# A nanobody against ribosomal protein L7/L12

The target is ribosomal protein L7/L12 from Allokutzneria, possibly a single domain of it. Its site combines strand residues with nearby loops, offering both nonpolar and charged side chains. The binder is a nanobody that reaches this surface with its three variable loops, CDR1, CDR2 and CDR3. Every structure and binding effect here is inferred by computation, not observed in an experiment.

Target sequence: MKIVPEGCDEFDVILLDAPGPRTPTLRIIREVTGWSIAEAREKIDNTPVLLLEATRKWRADQLKRRLADVGAKAEVRASE

Starting nanobody: EVQLVESGGGLVQAGGSLRLSCAASGRTNIIKNMGWFRQAPGKERTFVARIKWLSGSTYYADSVKGRFTISRDNAKNTVYLQMNSLKPEDTAIYYCAAKGVLVRGNTYDYWGQGTQVTVSS

Backbone model:
């Protein structure tokens, strides 16, 4: 079934895994999502999880890079 | 695993209104968007509306634009379909569906069992 595309110049960031130190990862995730510490902790334990939706490529890439620097794995995908 | 349960279906006269609910449970962290589909007797299942989980961006089939409104309550992991100005051709089983964050394209992974909506003339 056909569904209208979600703008091809917008991007999502998906957290795939966070095996590294929890505190730095939680700080980054809470900064960009606004989640409580309890919410963010639960999300890290239940990957994959959507962190950002329909954002600019540069912002998505920056978040992926920041997460990678603290040992977390994320993926940037075109919004659909 | 995500489970979806629809409610709110029933019998209503043409011109009336009805509100459907779909509660998601289980691994709801993986939900990218949720939507509604419907299947009239003897017809194929067709798209009605969807809402993106984080942004709240909505999209509607032409046949329901201006009459139906999809909304969400993220705290309850629930999606609603407000159906106004109902017509007999809206008679169908309405299915809630969810798309996972890793799914590409127009495919939905998770489906509810459906709720009957019957619009009498």
């Amino acid at each position: 079934m056909k569904i209208v595309p979600e703008g091809c110049d917008e991007f999502d960031v998906i957290l795939l895994d966070a095996p590294g130190p929890r505190t730095p990862t939680l700080r980054i995730i809470r900064e960009v999502t606004g989640w409580s510490i309890a919410e963010a902790r639960e999300k890290i334990d239940n990957t994959p999880v959507l962190l950002l939706e329909a954002t600019r490529k540069w912002r998505a890439d920056q978040l992926k890079r920041r997460l990678a620097d603290v040992g977390a794995k994320a993926e940037v995908r075109a919004s659909e | 695993e995500v489970q979806l349960v629809e409610s709110g279906g029933g019998l209503v006269q043409a011109g009336g209104s009805l509100r459907l609910s779909c509660a998601a449970s289980g691994r709801t962290n993986i939900i990218k968007n949720m939507g509604w589909f419907r299947q009239a007797p003897g017809k194929e299942r067709t798209f009605v509306a969807r809402i993106k989980w984080l942004s709240g961006s909505t999209y509607y089939a032409d046949s329901v634009k201006g009459r139906f409104t999809i909304s969400r309550d993220n705290a309850k992991n629930t999606v609603y379909l407000q159906m106004n100005s109902l017509k007999p051709e809206d008679t169908a089983i309405y299915y809630c569906a969810a798309k996972g964050v890793l799914v590409r394209g127009n495919t939905y992974d998770y489906w509810g069992q459906g709720t009957q909506v019957t619009v009498s003339s």

Numbering runs sequentially along each chain and follows no antibody scheme. All changes are in the binder, and each variant is built from and compared with the best design so far.

## Contacts across the three loops

Q: Binder Leu102, in CDR3, packs against target Ile14 and Pro48, and its backbone hydrogen-bonds to target Arg77. What does p.Leu102Gln do?

A: It comes out behind in the prediction, so the starting design stays. The variant cannot be placed reliably on the target, leaving its contacts unknown. A polar amide is probably a poor partner for this nonpolar patch.

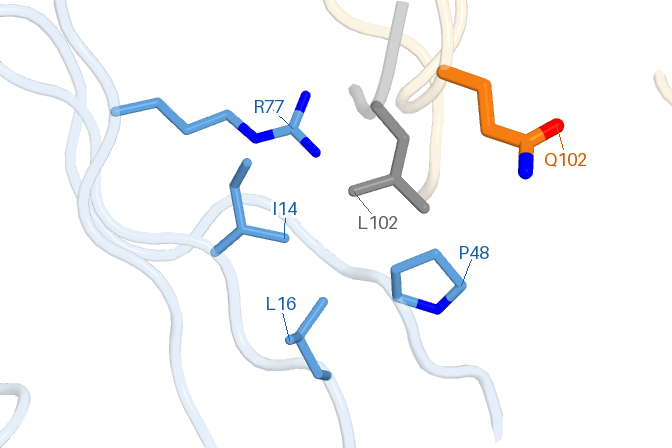
The change p.Leu102Gln is laid onto the earlier design's pose near target Ile14, Leu16, Pro48 and Arg77, with the old side chain gray, the new one orange and target residues blue. Each close-up shows one of several predicted models, with close polar atoms joined by dashes; the text counts only contacts that most of the models share.

Q: Binder Ile30 in CDR1 rests on target Pro48, and binder Lys52 in CDR2 lies against target Glu53. How does p.Ile30Leu/p.Lys52Ser fare?

A: The pair is expected to help, and both changes are kept. Leu30 still rests on the proline, while Ser52 hydrogen-bonds to the glutamate. That glutamate loses its packing with binder Leu54 and a backbone hydrogen bond with binder Ser55. A short hydroxyl side chain may suit it better than a long, flexible lysine, but neither change can be credited alone.

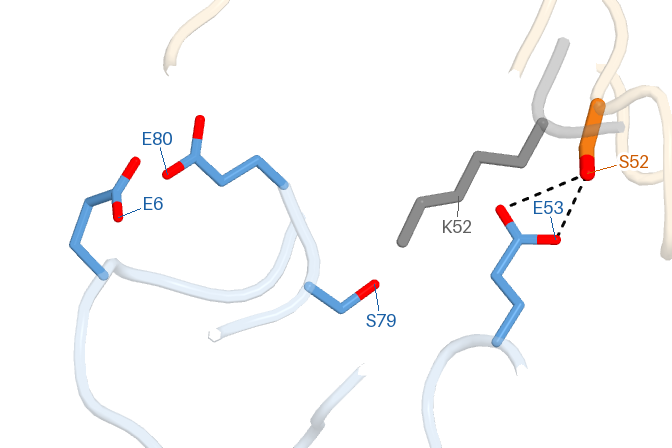
The change p.Lys52Ser is shown with target Glu6, Glu53, Ser79 and Glu80.

## The middle of CDR3

Q: Binder Val103 only grazes target Arg77. What follows from p.Val103Ser?

A: The variant scores above the best design so far and replaces it. Serine also makes only glancing contact with the arginine, so the contacts do not explain the gain. A small polar residue may simply be more comfortable facing solvent.

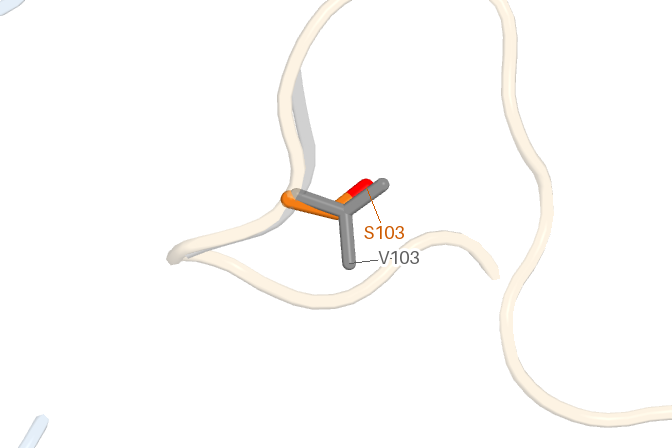
The change p.Val103Ser is shown with no target residue close enough to draw.

Q: Binder Val101 packs against target Pro48. What is the effect of p.Val101Ile?

A: Isoleucine comes out ahead in the prediction and is carried forward. It keeps the proline contact and also reaches target Ile14, Val49 and Leu50. One extra carbon, on the same branched base, appears to cover more of the hydrophobic surface.

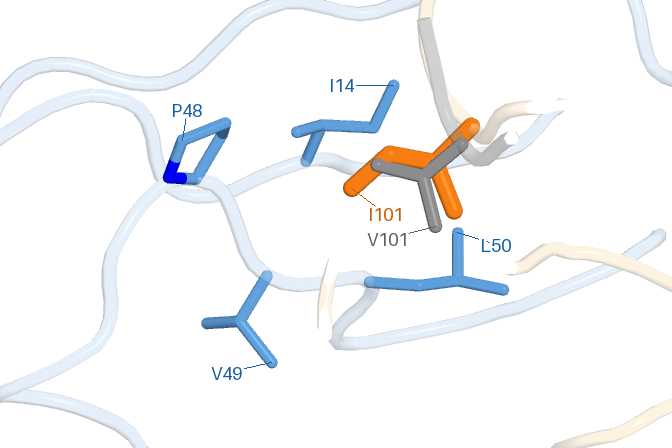
The change p.Val101Ile is shown with target Ile14, Pro48, Val49 and Leu50.

Q: Binder Leu102 still touches target Ile14 and Pro48, with its backbone bonded to target Arg77. How does p.Leu102Glu compare?

A: It is expected to hurt badly and is dropped. Glu102 hardly meets the proline or the arginine. Binder Ile101 also loses target Leu50, and binder Ser103 loses a backbone hydrogen bond to the arginine. Although a positive charge is nearby, no salt bridge forms. As with glutamine, the likely problem is a polar group on a surface that favors hydrocarbon.

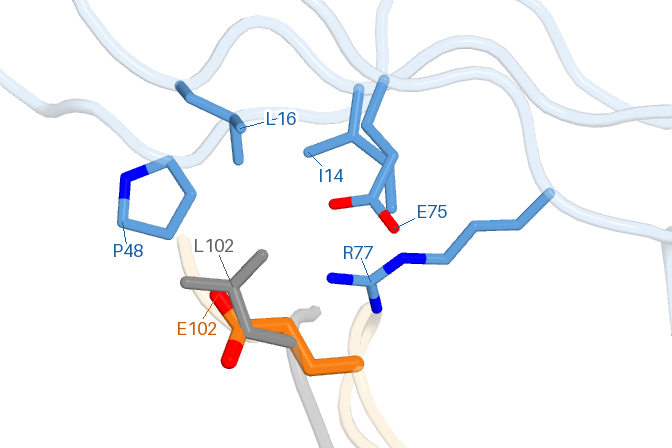
The change p.Leu102Glu is shown with target Ile14, Leu16, Pro48, Glu75 and Arg77.

Q: Starting from the same leucine and the same contacts, what does p.Leu102Phe do?

A: This variant scores above its parent and becomes the best design so far. Phe102 packs against target Ile14, Leu16, Pro48 and Arg77 and retains the backbone hydrogen bond to the arginine, although binder Ser103 loses its own. The broad ring probably spans the patch more fully than leucine can.

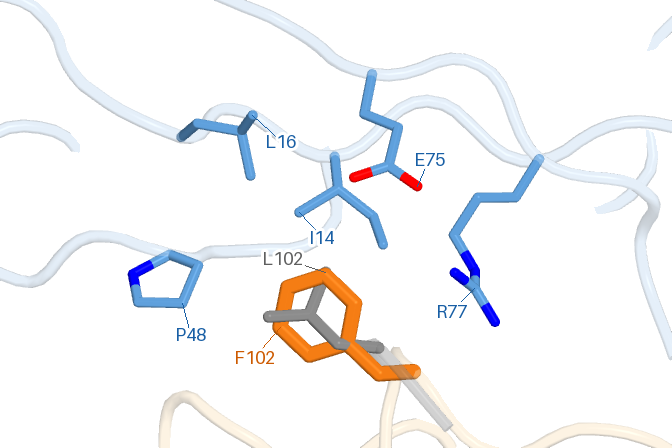
The change p.Leu102Phe is shown with target Ile14, Leu16, Pro48, Glu75 and Arg77.

## CDR1 and CDR2 away from the contact surface

Q: Binder Arg50, in CDR2, has no lasting contact with the target. What happens when p.Arg50Glu reverses its charge?

A: The change comes out behind in the prediction, and arginine stays. Glutamate makes no lasting contact either, so direct interactions give no explanation. Added negative charge may be unwelcome near a site with several acidic residues.

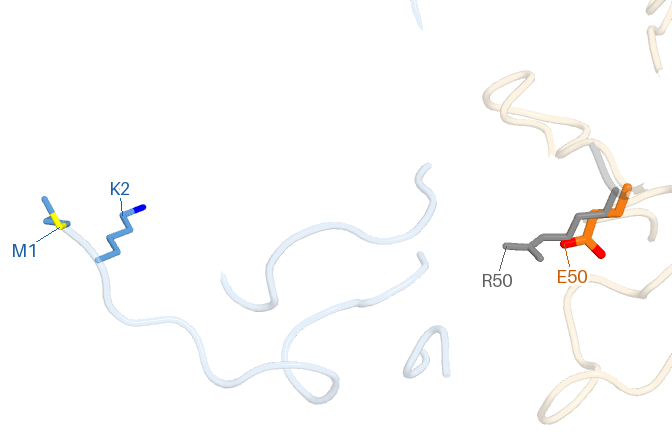
The change p.Arg50Glu is shown with target Met1 and Lys2.

Q: Binder Met34, in CDR1, also lacks a steady partner on the target. How does p.Met34Ile fare?

A: It is expected to help and is adopted. Ile34 forms no steady target contact to account for this. The position usually points into a nanobody's core, so the change might support the loop from beneath.

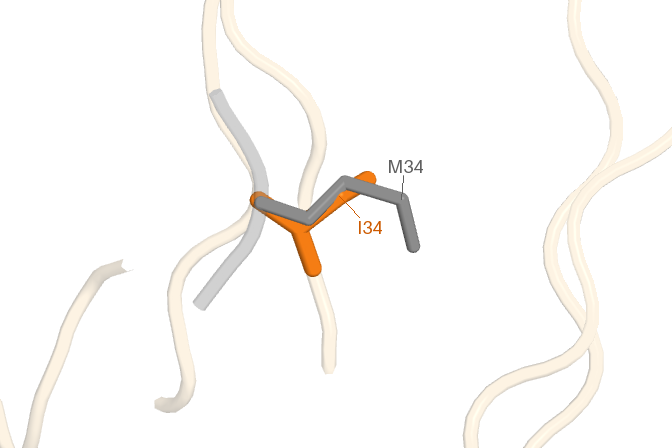
The change p.Met34Ile is shown with no target residue near enough to draw.

Q: Binder Tyr59, in CDR2, touches target Val4 in the starting design but has no consistent contact by this stage. What comes of p.Tyr59Val?

A: The two designs come out about level in the prediction, and tyrosine is retained. Valine has no consistent contact either, which suggests that the interface depends little on this ring.

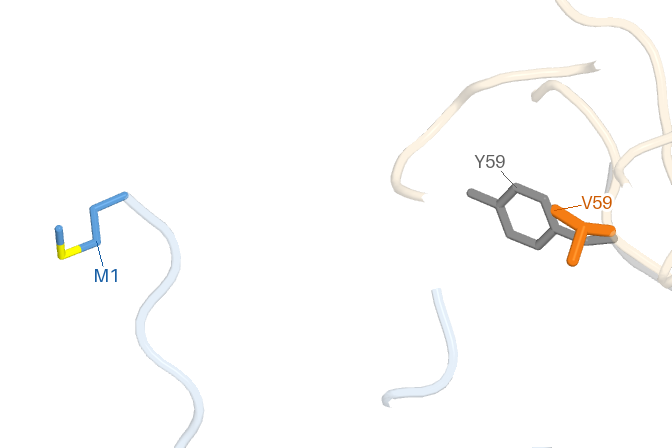
The change p.Tyr59Val is shown with target Met1.

## CDR1 and CDR3 around target Pro48

Q: Binder Leu30 rests on target Pro48, and binder Phe102 covers target Ile14, Leu16, Pro48 and Arg77. What is the effect of restoring both starting residues with p.Leu30Ile/p.Phe102Leu?

A: The variant scores far below the best design so far and is discarded. Ile30 keeps the proline contact, while Leu102 holds the ring's partners except target Leu16. Binder Ser103 regains its backbone bond to the arginine, and binder Lys32 stops packing against target Glu53. The earlier single change at 102 suggests that losing the ring matters, but the share of position 30 is unresolved.

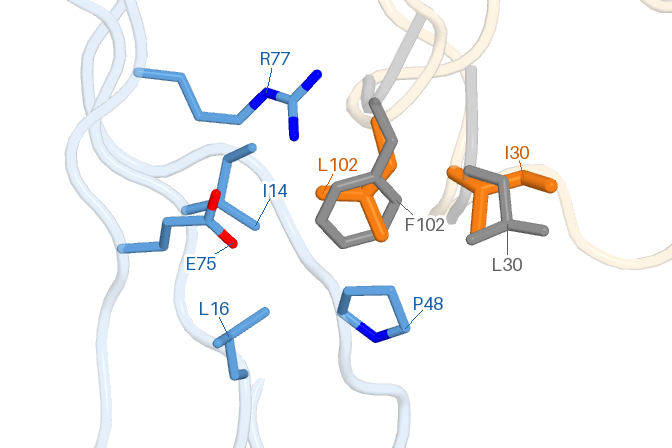
The changes p.Leu30Ile/p.Phe102Leu are shown with target Ile14, Leu16, Pro48, Glu75 and Arg77.

Q: Binder Ile101 lies against target Ile14, Pro48, Val49 and Leu50. What does p.Ile101Met do?

A: Methionine is expected to hurt, so isoleucine remains. It touches the same residues, while binder Lys32 gains a hydrogen bond to target Ser79 and binder Leu54 gains packing on target Leu51. These contacts do not explain the setback. A flexible, unbranched chain may fit less snugly or cost more to hold in place.

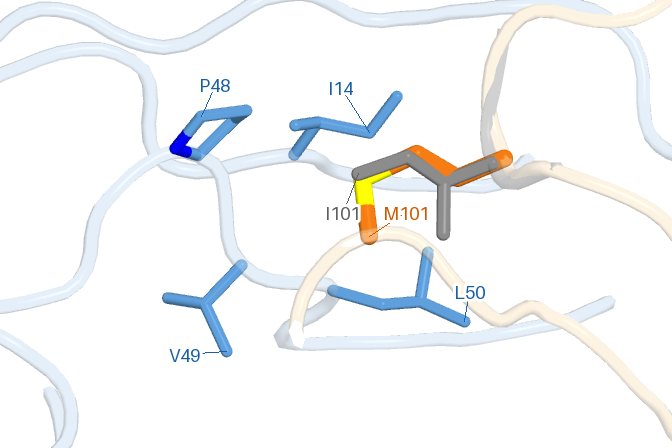
The change p.Ile101Met is shown with target Ile14, Pro48, Val49 and Leu50.

Q: The partner of binder Leu30 is target Pro48. How does p.Leu30Val compare?

A: Valine comes out behind in the prediction and is not kept. It only brushes the proline, probably because it is too short to reach as leucine and isoleucine do.

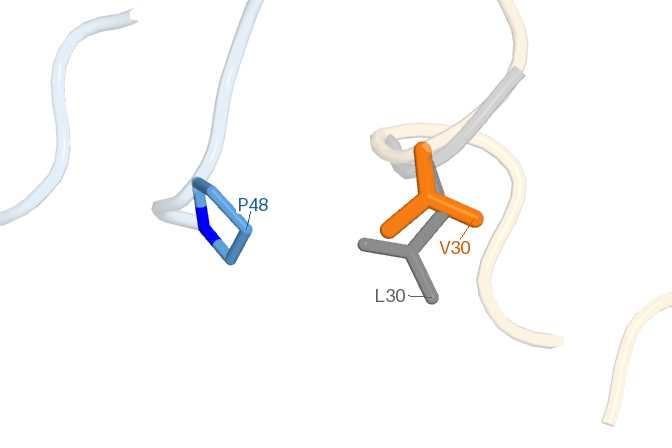
The change p.Leu30Val is shown with target Pro48.

Q: Binder Asn29, in CDR1, packs on target Asn46 and hydrogen-bonds to the backbone of target Asn46 and Pro48. Binder Gly105, in CDR3, makes a backbone hydrogen bond to target Glu80. What follows from p.Asn29Tyr/p.Gly105Tyr?

A: The pair scores below the best design so far, and neither change is adopted. Tyr29 hydrogen-bonds to target Glu42 and packs against it and target Lys43, Asn46 and Val49. Tyr105 keeps its backbone bond and adds packing on the glutamate. Binder Lys32 and Ser103 gain hydrogen bonds to target Ser79 and Arg77, respectively.

However, the asparagine's bonds to the target backbone disappear, and binder Leu30 leaves the proline. Those losses may outweigh the additions, though the two changes cannot be judged separately.

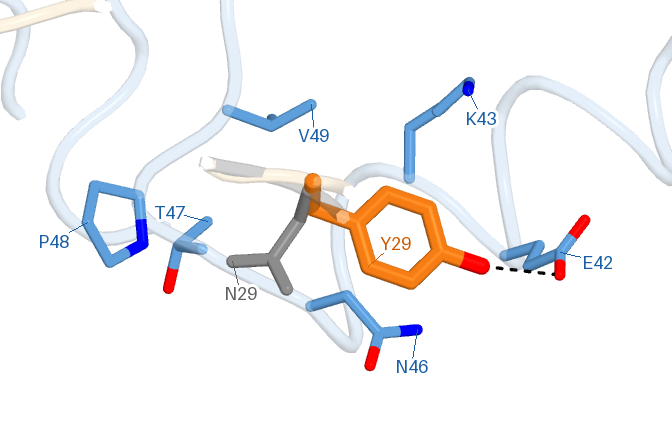
The change p.Asn29Tyr is shown with target Glu42, Lys43, Asn46, Thr47, Pro48 and Val49.

Q: Binder Ile101 again starts out against target Ile14, Pro48, Val49 and Leu50. What is the result of p.Ile101Trp?

A: It falls far behind in the prediction and is rejected. Trp101 keeps these partners except Val49, and its neighbors shift. Binder Phe102 loses target Ile14, binder Leu30 loses target Pro48, and binder Asn29 trades packing on target Asn46 for Val49. The bulky indole seems to crowd the residues that share this patch.

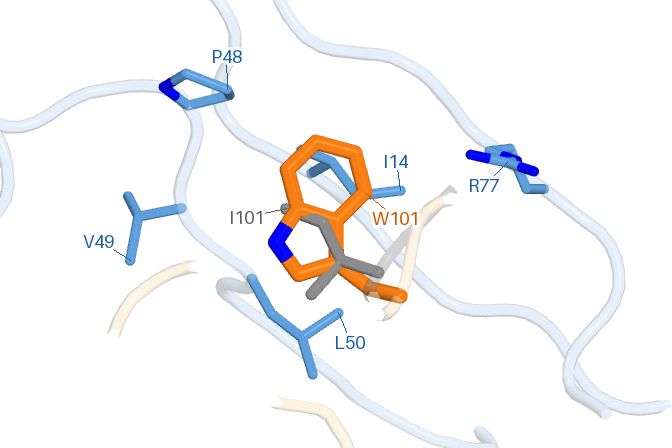
The change p.Ile101Trp is shown with target Ile14, Pro48, Val49, Leu50 and Arg77.

Q: Binder Asn29 hydrogen-bonds to the target backbone at Asn46 and Pro48. What does p.Asn29Leu, a residue of similar size, do?

A: A large drop in binding is predicted, so asparagine stays. Leu29 merely skims target Lys43, Asn46, Pro48 and Val49. Binder Leu30 loses the proline and binder Leu54 loses target Trp35, although binder Lys32 gains a hydrogen bond to target Ser79. Leucine's side chain cannot hydrogen-bond, so the amide probably anchors CDR1, a reading that also fits the tyrosine variant.

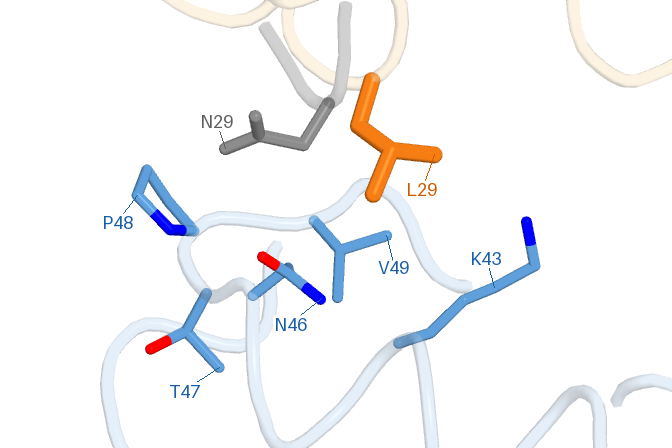
The change p.Asn29Leu is shown with target Lys43, Asn46, Thr47, Pro48 and Val49.

## CDR2 beside target Trp35

Q: Binder Leu54 packs against target Trp35, Leu50 and Leu52. How does p.Leu54Thr fare?

A: Threonine scores below the best design so far, and leucine is kept. Thr54 makes only faint contact with target Trp35, Leu50 and Leu51. It is likely too short and too polar to cover this hydrophobic surface.

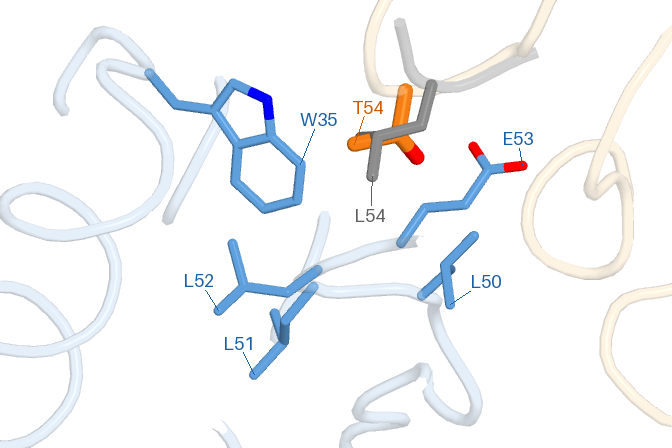
The change p.Leu54Thr is shown with target Trp35, Leu50, Leu51, Leu52 and Glu53.

## What the target asks of a binder

The best design overall carries p.Ile30Leu/p.Met34Ile/p.Lys52Ser/p.Val101Ile/p.Leu102Phe/p.Val103Ser. It comes out far ahead of the start in the prediction, and its interface is modelled with confidence.

Final nanobody: EVQLVESGGGLVQAGGSLRLSCAASGRTNLIKNIGWFRQAPGKERTFVARISWLSGSTYYADSVKGRFTISRDNAKNTVYLQMNSLKPEDTAIYYCAAKGIFSRGNTYDYWGQGTQVTVSS

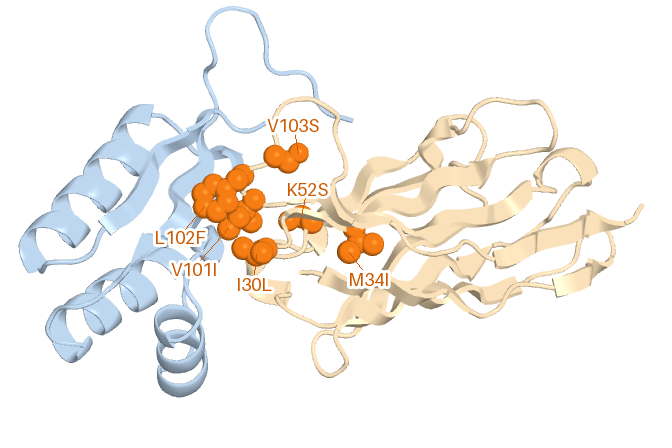
The whole final complex is shown with the target pale blue, the binder pale orange and the side chains that differ from the start as orange spheres.

The predictions favor well-fitted hydrophobic side chains around target Ile14 and Pro48. That means an aromatic ring at binder 102 that also reaches target Leu16 and Arg77, a compact isoleucine at 101, and leucine's reach at 30. Binder Leu54 covers the adjoining surface of target Trp35, Leu50 and Leu52.

Around this packing, they favor keeping binder Asn29 for its hydrogen bonds to the target backbone. The model also has binder Ser52 bonded to target Glu53, binder Lys32 in a salt bridge with target Asp12, and backbone bonds from binder 102 and 105 to target Arg77 and Glu80, though their separate contributions are untested. Binder Ile34 and Ser103 are preferred for reasons the contacts do not reveal.

The predictions argue against glutamine or glutamate at binder 102, tryptophan or methionine at 101, shorter side chains at 30 and 54, leucine at 29 and glutamate at 50. They favor contacts that fit together, and extra ones need not help if they displace their neighbors.